# Tuning a nanobody against ribonuclease VapC

The target was the bacterial ribonuclease VapC: MNILVYAFREDCKDHEQYHTWLIDRLRGDEPVGYNGVIDSNFVRIVTQPKIFQPPSEPETAFTFLRDVRSAPVSTLVQEGPRHWEIFERLCLKAGARANLVPDAYIAALAMENGATLYTADRGFARFPGLRRQHPLEDI

The starting nanobody, numbered sequentially along its chain: QVQLQESGGGLVQAGGSLRLSCVASGRTLSYSRDVWFRQAPGKERKFVAAIILATIIYAESVKGRFTISRDNAKNTVHLQMNSLKPEDTAVYYCHSESYSTGKEYWGKGTQVTVSS

Nothing here was tested at the bench, and every structure and change in binding is a model's prediction.

## CDR1 and the helix around H19

The first candidate paired S30K in CDR1 with I52L in CDR2, and its predicted affinity was higher than the starting design's. The binder's S30 had used its backbone to hydrogen-bond with the target's H19, whereas lysine formed a salt bridge with the target's E16. L52 rested against the target's D67, as isoleucine had. In CDR3, S100 gained contact with the target's E10, while Y99 lost touch with its F8 and T63. Neither mutation could be credited alone, and both were carried forward in the template, the best design so far.

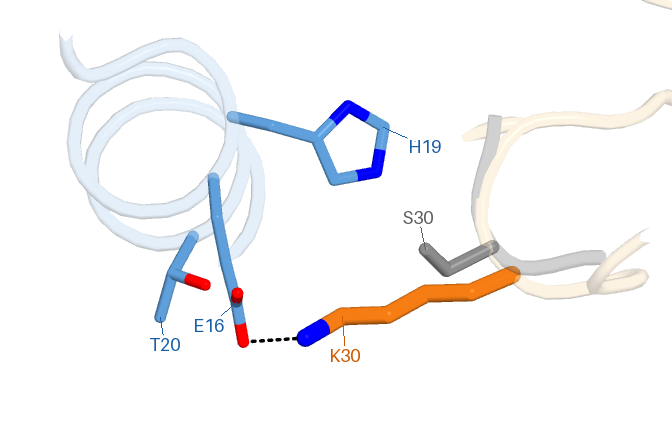
S30K beside the target's E16, H19 and T20, with the old side chain in gray, the new one in orange and target residues in blue. Throughout, dashed lines are the polar contacts of just the one model drawn; the text goes by what most predictions agree on, which may be fewer bonds.

Next came K30G, which was predicted to diminish binding. Glycine gave up the salt bridge to the target's E16 and returned to a backbone hydrogen bond with H19. The binder's S100 also lost its bond to the backbone of the target's E10. These losses, or glycine's extra flexibility, may explain the drop. The template kept K30.

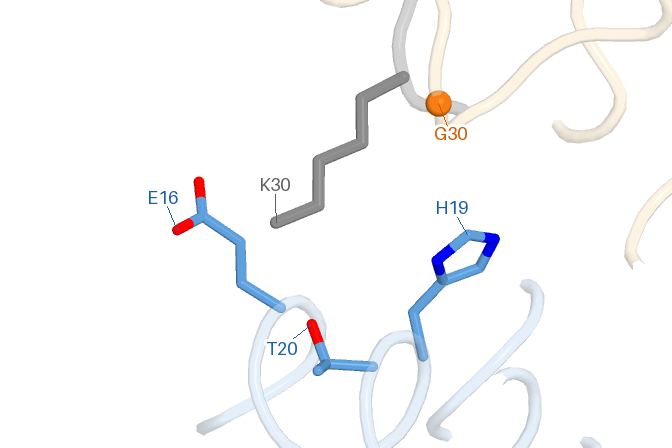
K30G with the target's E16, H19 and T20.

With Y31P in CDR1 and T101N in CDR3, predicted affinity was far lower, and the pair was dropped. The binder's Y31 had lain against the target's E10, H15 and H19, while T101 only grazed its T60. The mutant could not be placed reliably on the target. Swapping a broad aromatic ring for backbone-constraining proline seems the likelier cause, though the mutations were not separated.

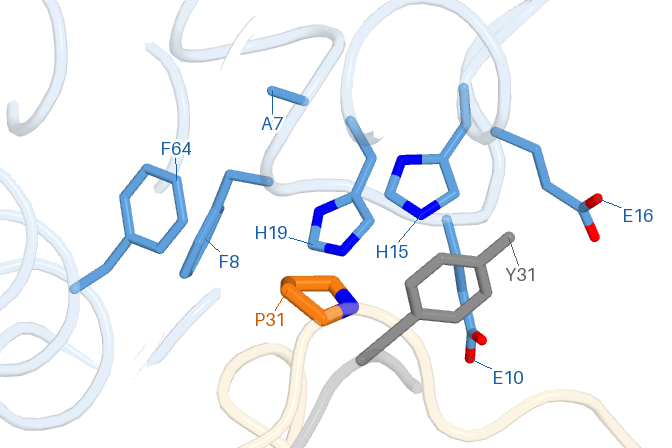
Y31P among target residues including F8, E10, H15 and H19.

## CDR3 and the loop around E10

S100G was predicted to diminish binding, so the template stayed as it was. Serine had sat against the target's E10 and hydrogen-bonded to its backbone. Glycine merely brushed the target's F8, S56 and T60, suggesting that a polar side chain here helps tie CDR3 to the target loop.

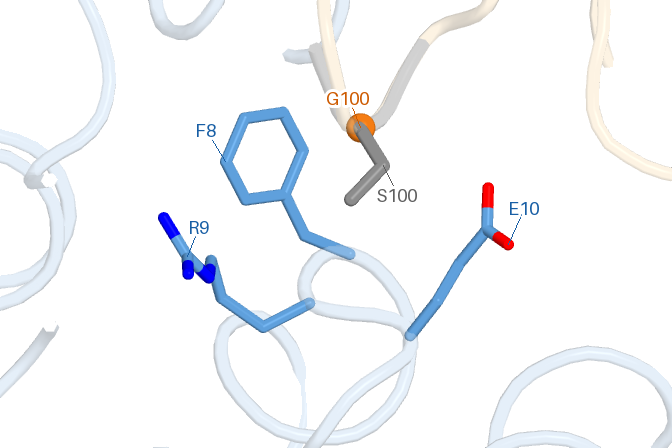
S100G next to the target's F8, R9 and E10.

Combining Y99R with S100G left predicted affinity far below the template's, and neither was kept. The binder's Y99 had pressed against the target's F64 and D67 and hydrogen-bonded to D67. Arginine could in principle pair with that aspartate, but no trustworthy binding mode emerged. Since S100G alone had cost less, replacing the tyrosine probably added to the damage.

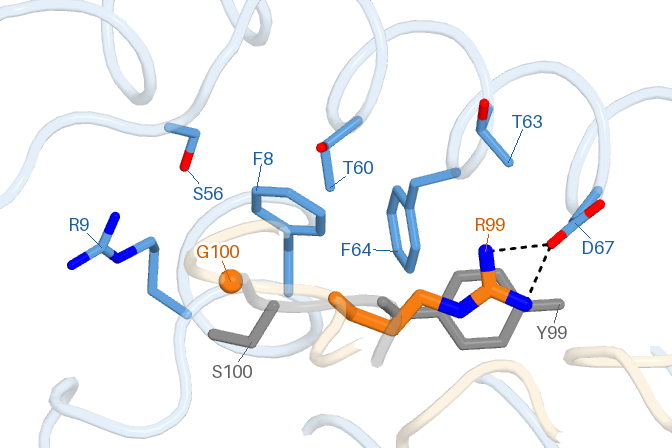
Y99R and S100G with target residues including F8, T63, F64 and D67.

For S100D, predicted affinity was higher. Aspartate preserved serine's contact with the target's E10, including the bond to its backbone, and added packing and a salt bridge with its R9. The binder's Y99 also regained contact with the target's T63. The new charge sat near the target's acidic E10 and D11, but pairing with R9 apparently outweighed any repulsion. D100 joined the template.

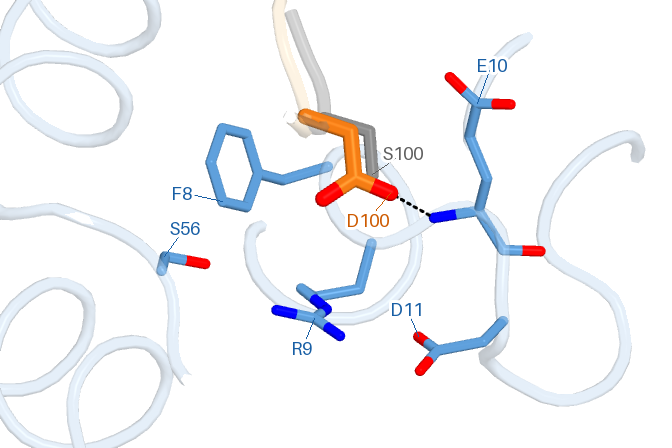
S100D beside the target's R9, E10 and D11.

## The interface tyrosines

Y31H together with Y99F was predicted to diminish binding sharply and was not adopted. The binder's Y31 had covered the target's E10, H15 and H19, and Y99 its T63, F64 and D67. Both replacements were aromatic, yet the model found no convincing placement. Histidine offers a smaller ring, and phenylalanine lacks the hydroxyl that can hydrogen-bond to D67. Either difference could have mattered.

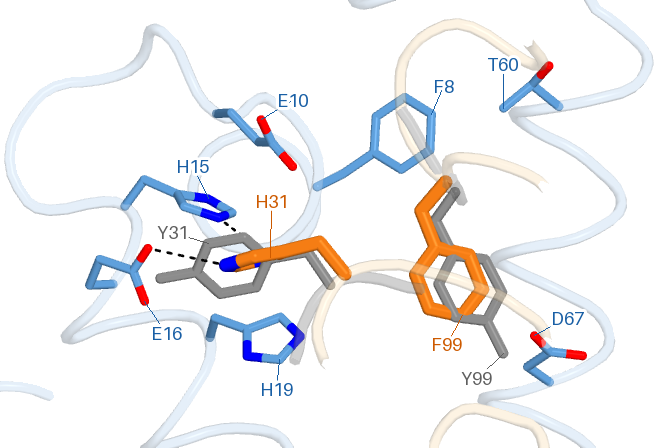
Y31H and Y99F with target residues including E10, H15, H19 and D67.

## CDR1 and its neighbors

The candidate carrying K30S and D34N, both in CDR1, was predicted to boost binding. In the template, K30 had bridged to the target's E16, leaned on H19 and hydrogen-bonded to T20. Serine traded all this for the original backbone bond to H19. Position 34 made no lasting target contact as either aspartate or asparagine.

The contacts do not explain the gain. Removing a charge at 34 might have helped the loop indirectly, but that mutation was never tried alone. The salt bridge to E16 was evidently dispensable in this setting, and the template took on S30 and N34.

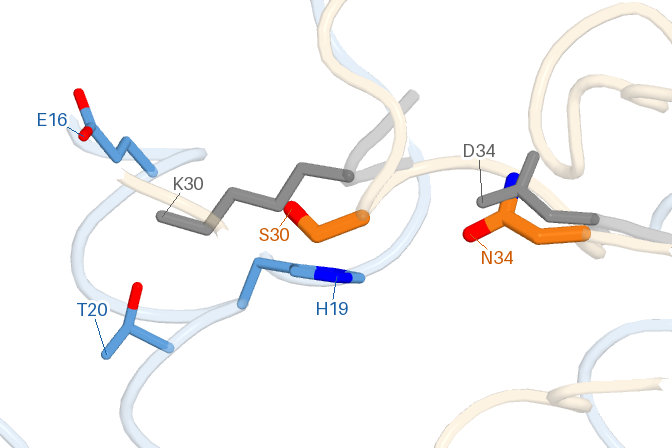
K30S and D34N, with the target's E16, H19 and T20.

S32G left predicted affinity about the same. Neither serine nor glycine at this CDR1 position held a steady contact with the target, and the binder's L52 slipped off the target's D67 at no clear cost. The template retained S32.

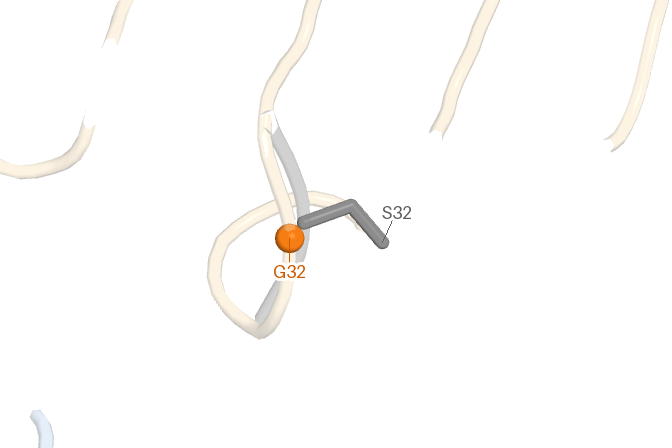
S32G, with no target residue close enough to be drawn.

When S32G was paired with E97R in CDR3, predicted affinity was again essentially unchanged. Position 32 still had no stable partner. Unlike the glutamate it replaced, R97 reached the target, forming a salt bridge with E59, while the binder's R33 lost contact with the target's T63. Gain and loss may have cancelled, or the bridge may have been worth little, as is common for exposed ion pairs. Neither mutation was kept.

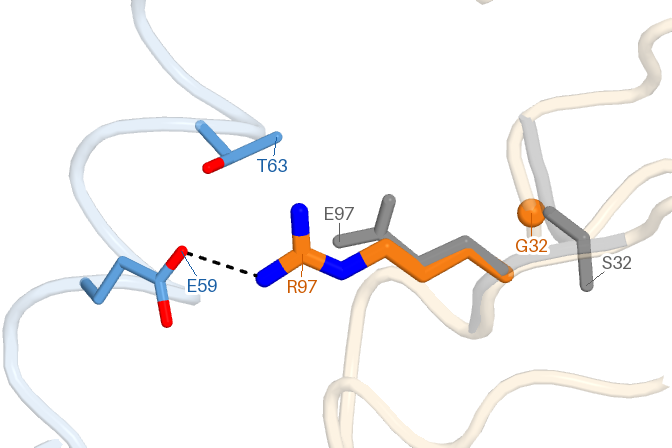
E97R and S32G, with the target's E59 and T63.

Y31S with R33Y gave a far lower predicted affinity and was set aside. Serine removed the ring that had lain on the target's E10, H15 and H19. The binder's R33 had touched the target's T63 and formed a salt bridge with D67, despite the like charge of nearby R66, and neutral tyrosine cannot make such a bridge. With no reliable model of the complex, the share owed to each mutation remained unclear.

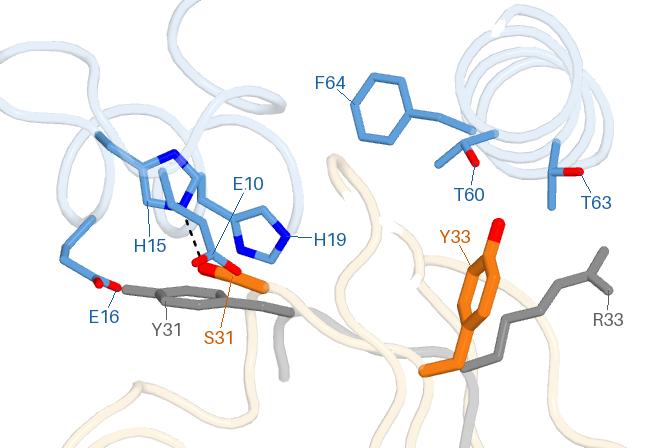
Y31S and R33Y with target residues including E10, H15, H19 and T63.

Y31M plus D100L was predicted to diminish binding greatly, leaving the template unchanged. Methionine still met the target's H15 and H19, but touched F8 in place of E10. Leucine lay against the target's F8 and E10, without aspartate's salt bridge to R9 or its hydrogen bonds to E10 and T60. The binder's Y99, meanwhile, lost contact with F8. Hydrophobic packing seemed a poor substitute for polar contacts along this charged loop, although both mutations may have contributed.

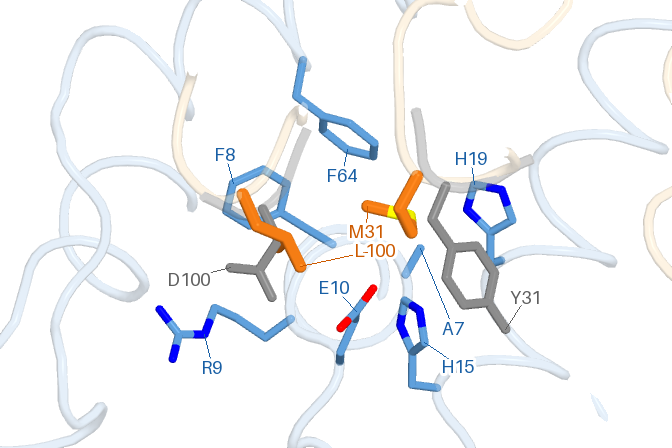
Y31M and D100L with target residues including F8, R9, E10, H15 and H19.

## CDR2 and the patch around F64

After L53F, predicted affinity was much lower, and leucine stayed. It had nestled among the target's I23, F64, D67 and V68, with its backbone hydrogen-bonded to the target's R27. Phenylalanine kept I23, F64 and V68 and reached H19, L22 and L26, but lost both D67 and the backbone bond. The larger ring may have pushed CDR2 out of position, so touching more of the target did not mean fitting it better.

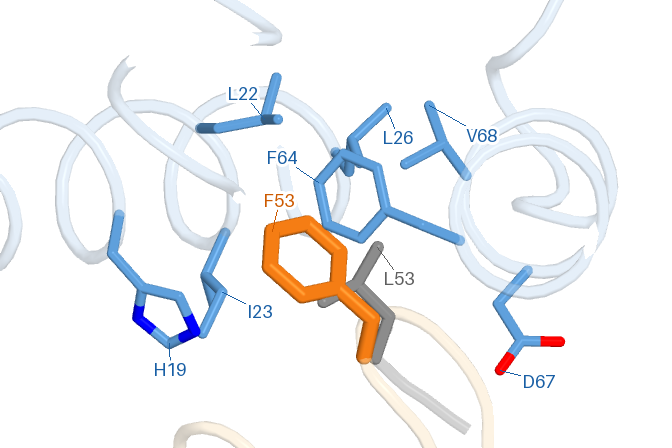
L53F among the target's H19, L22, I23, L26, F64, D67 and V68.

The mutations L52P and I56P were predicted to diminish binding substantially and were discarded. P52 still touched the target's D67, and position 56 had no steady contact before or after. The changes appeared elsewhere: the binder's L53 lost the target's I23, and its R33 moved away from the target's T63 and R66. Proline restricts the backbone and removes an amide hydrogen, so one or both substitutions may have distorted CDR2.

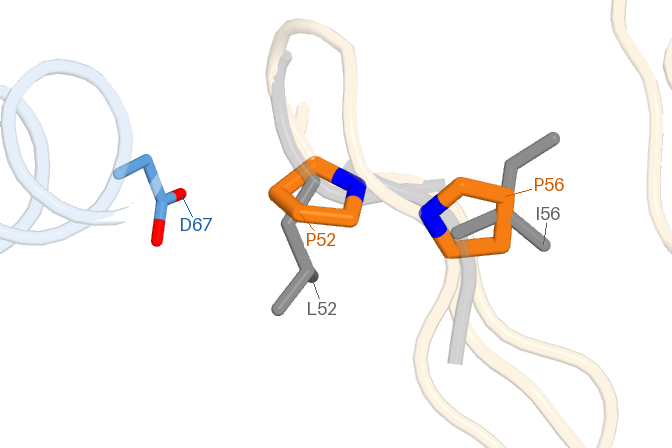
L52P and I56P, with the target's D67.

## CDR1 and CDR2 around H19, D67 and S70

Predicted affinity was far lower with S30P and R33G, and the template kept its residues. The binder's S30 had made a backbone bond to the target's H19, which proline might disrupt. Glycine removed the side chain with which R33 had met the target's T63 and D67. The model could not settle on a bound arrangement, and either mutation might have been responsible.

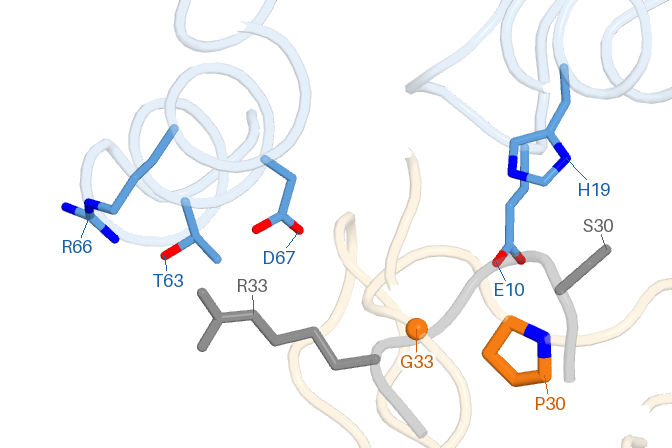
S30P and R33G with target residues including H19, T63, R66 and D67.

T55H in CDR2 was predicted to diminish binding and was not retained. Threonine had hydrogen-bonded to the backbone of the target's S70. Histidine packed against S70 and still formed a hydrogen bond with it, but no longer to its backbone. The compact threonine probably suited the geometry of this helix end better.

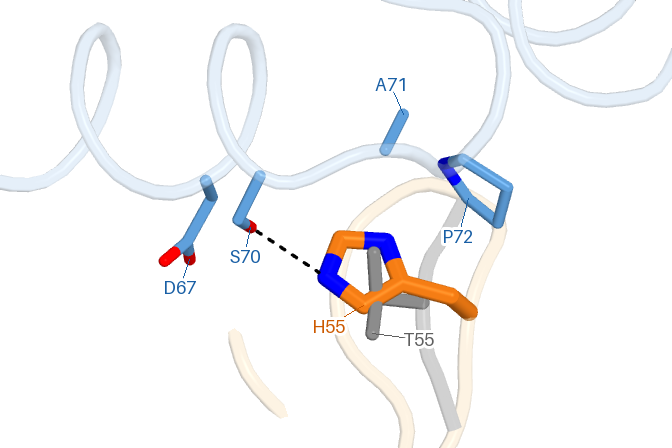
T55H beside the target's D67, S70, A71 and P72.

## The whole interface

The best design was the template established by K30S and D34N: QVQLQESGGGLVQAGGSLRLSCVASGRTLSYSRNVWFRQAPGKERKFVAAILLATIIYAESVKGRFTISRDNAKNTVHLQMNSLKPEDTAVYYCHSESYDTGKEYWGKGTQVTVSS

It differed from the start by D34N, I52L and S100D, with position 30 back at serine. Its predicted affinity was far higher, though the modelled interface carried only moderate confidence. Of these mutations, only S100D had been tried alone.

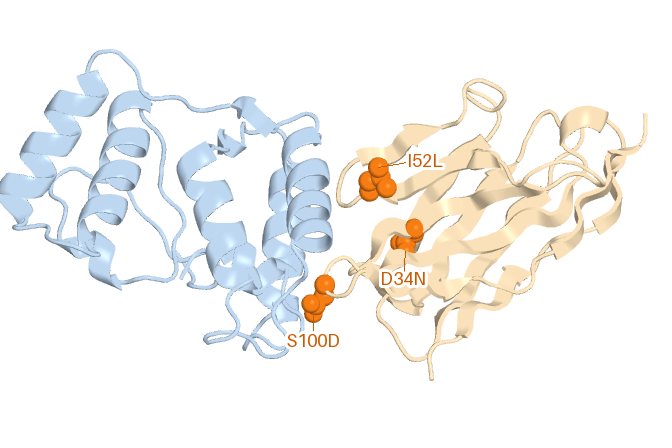
The final complex, with the target in pale blue, the binder in pale orange and side chains that differ from the start as orange spheres.

## What VapC wants from a binder

The predictions favor leucine at binder position 53, fitted to the target's I23, F64 and V68, and aspartate at 100, paired with the target's R9 and bonded to the backbone of E10. They also favor tyrosine at 31 against the target's H15 and H19, and tyrosine at 99 and arginine at 33 converging on its D67. Support for those last three is less direct, since each was only changed alongside another mutation.

Around this core, the best design placed the binder's R27 against the target's E10, S30 by H19, L52 on D67 and T55 at the backbone of S70. Position 32 tolerated glycine, and salt bridges to the target's E16 or E59 appeared optional.

The predictions argue against larger rings at 53 or 55 and against glycine at 30 or 100. Combinations that put proline into CDR1 or CDR2, removed either tyrosine or R33, or made position 100 hydrophobic are also best avoided.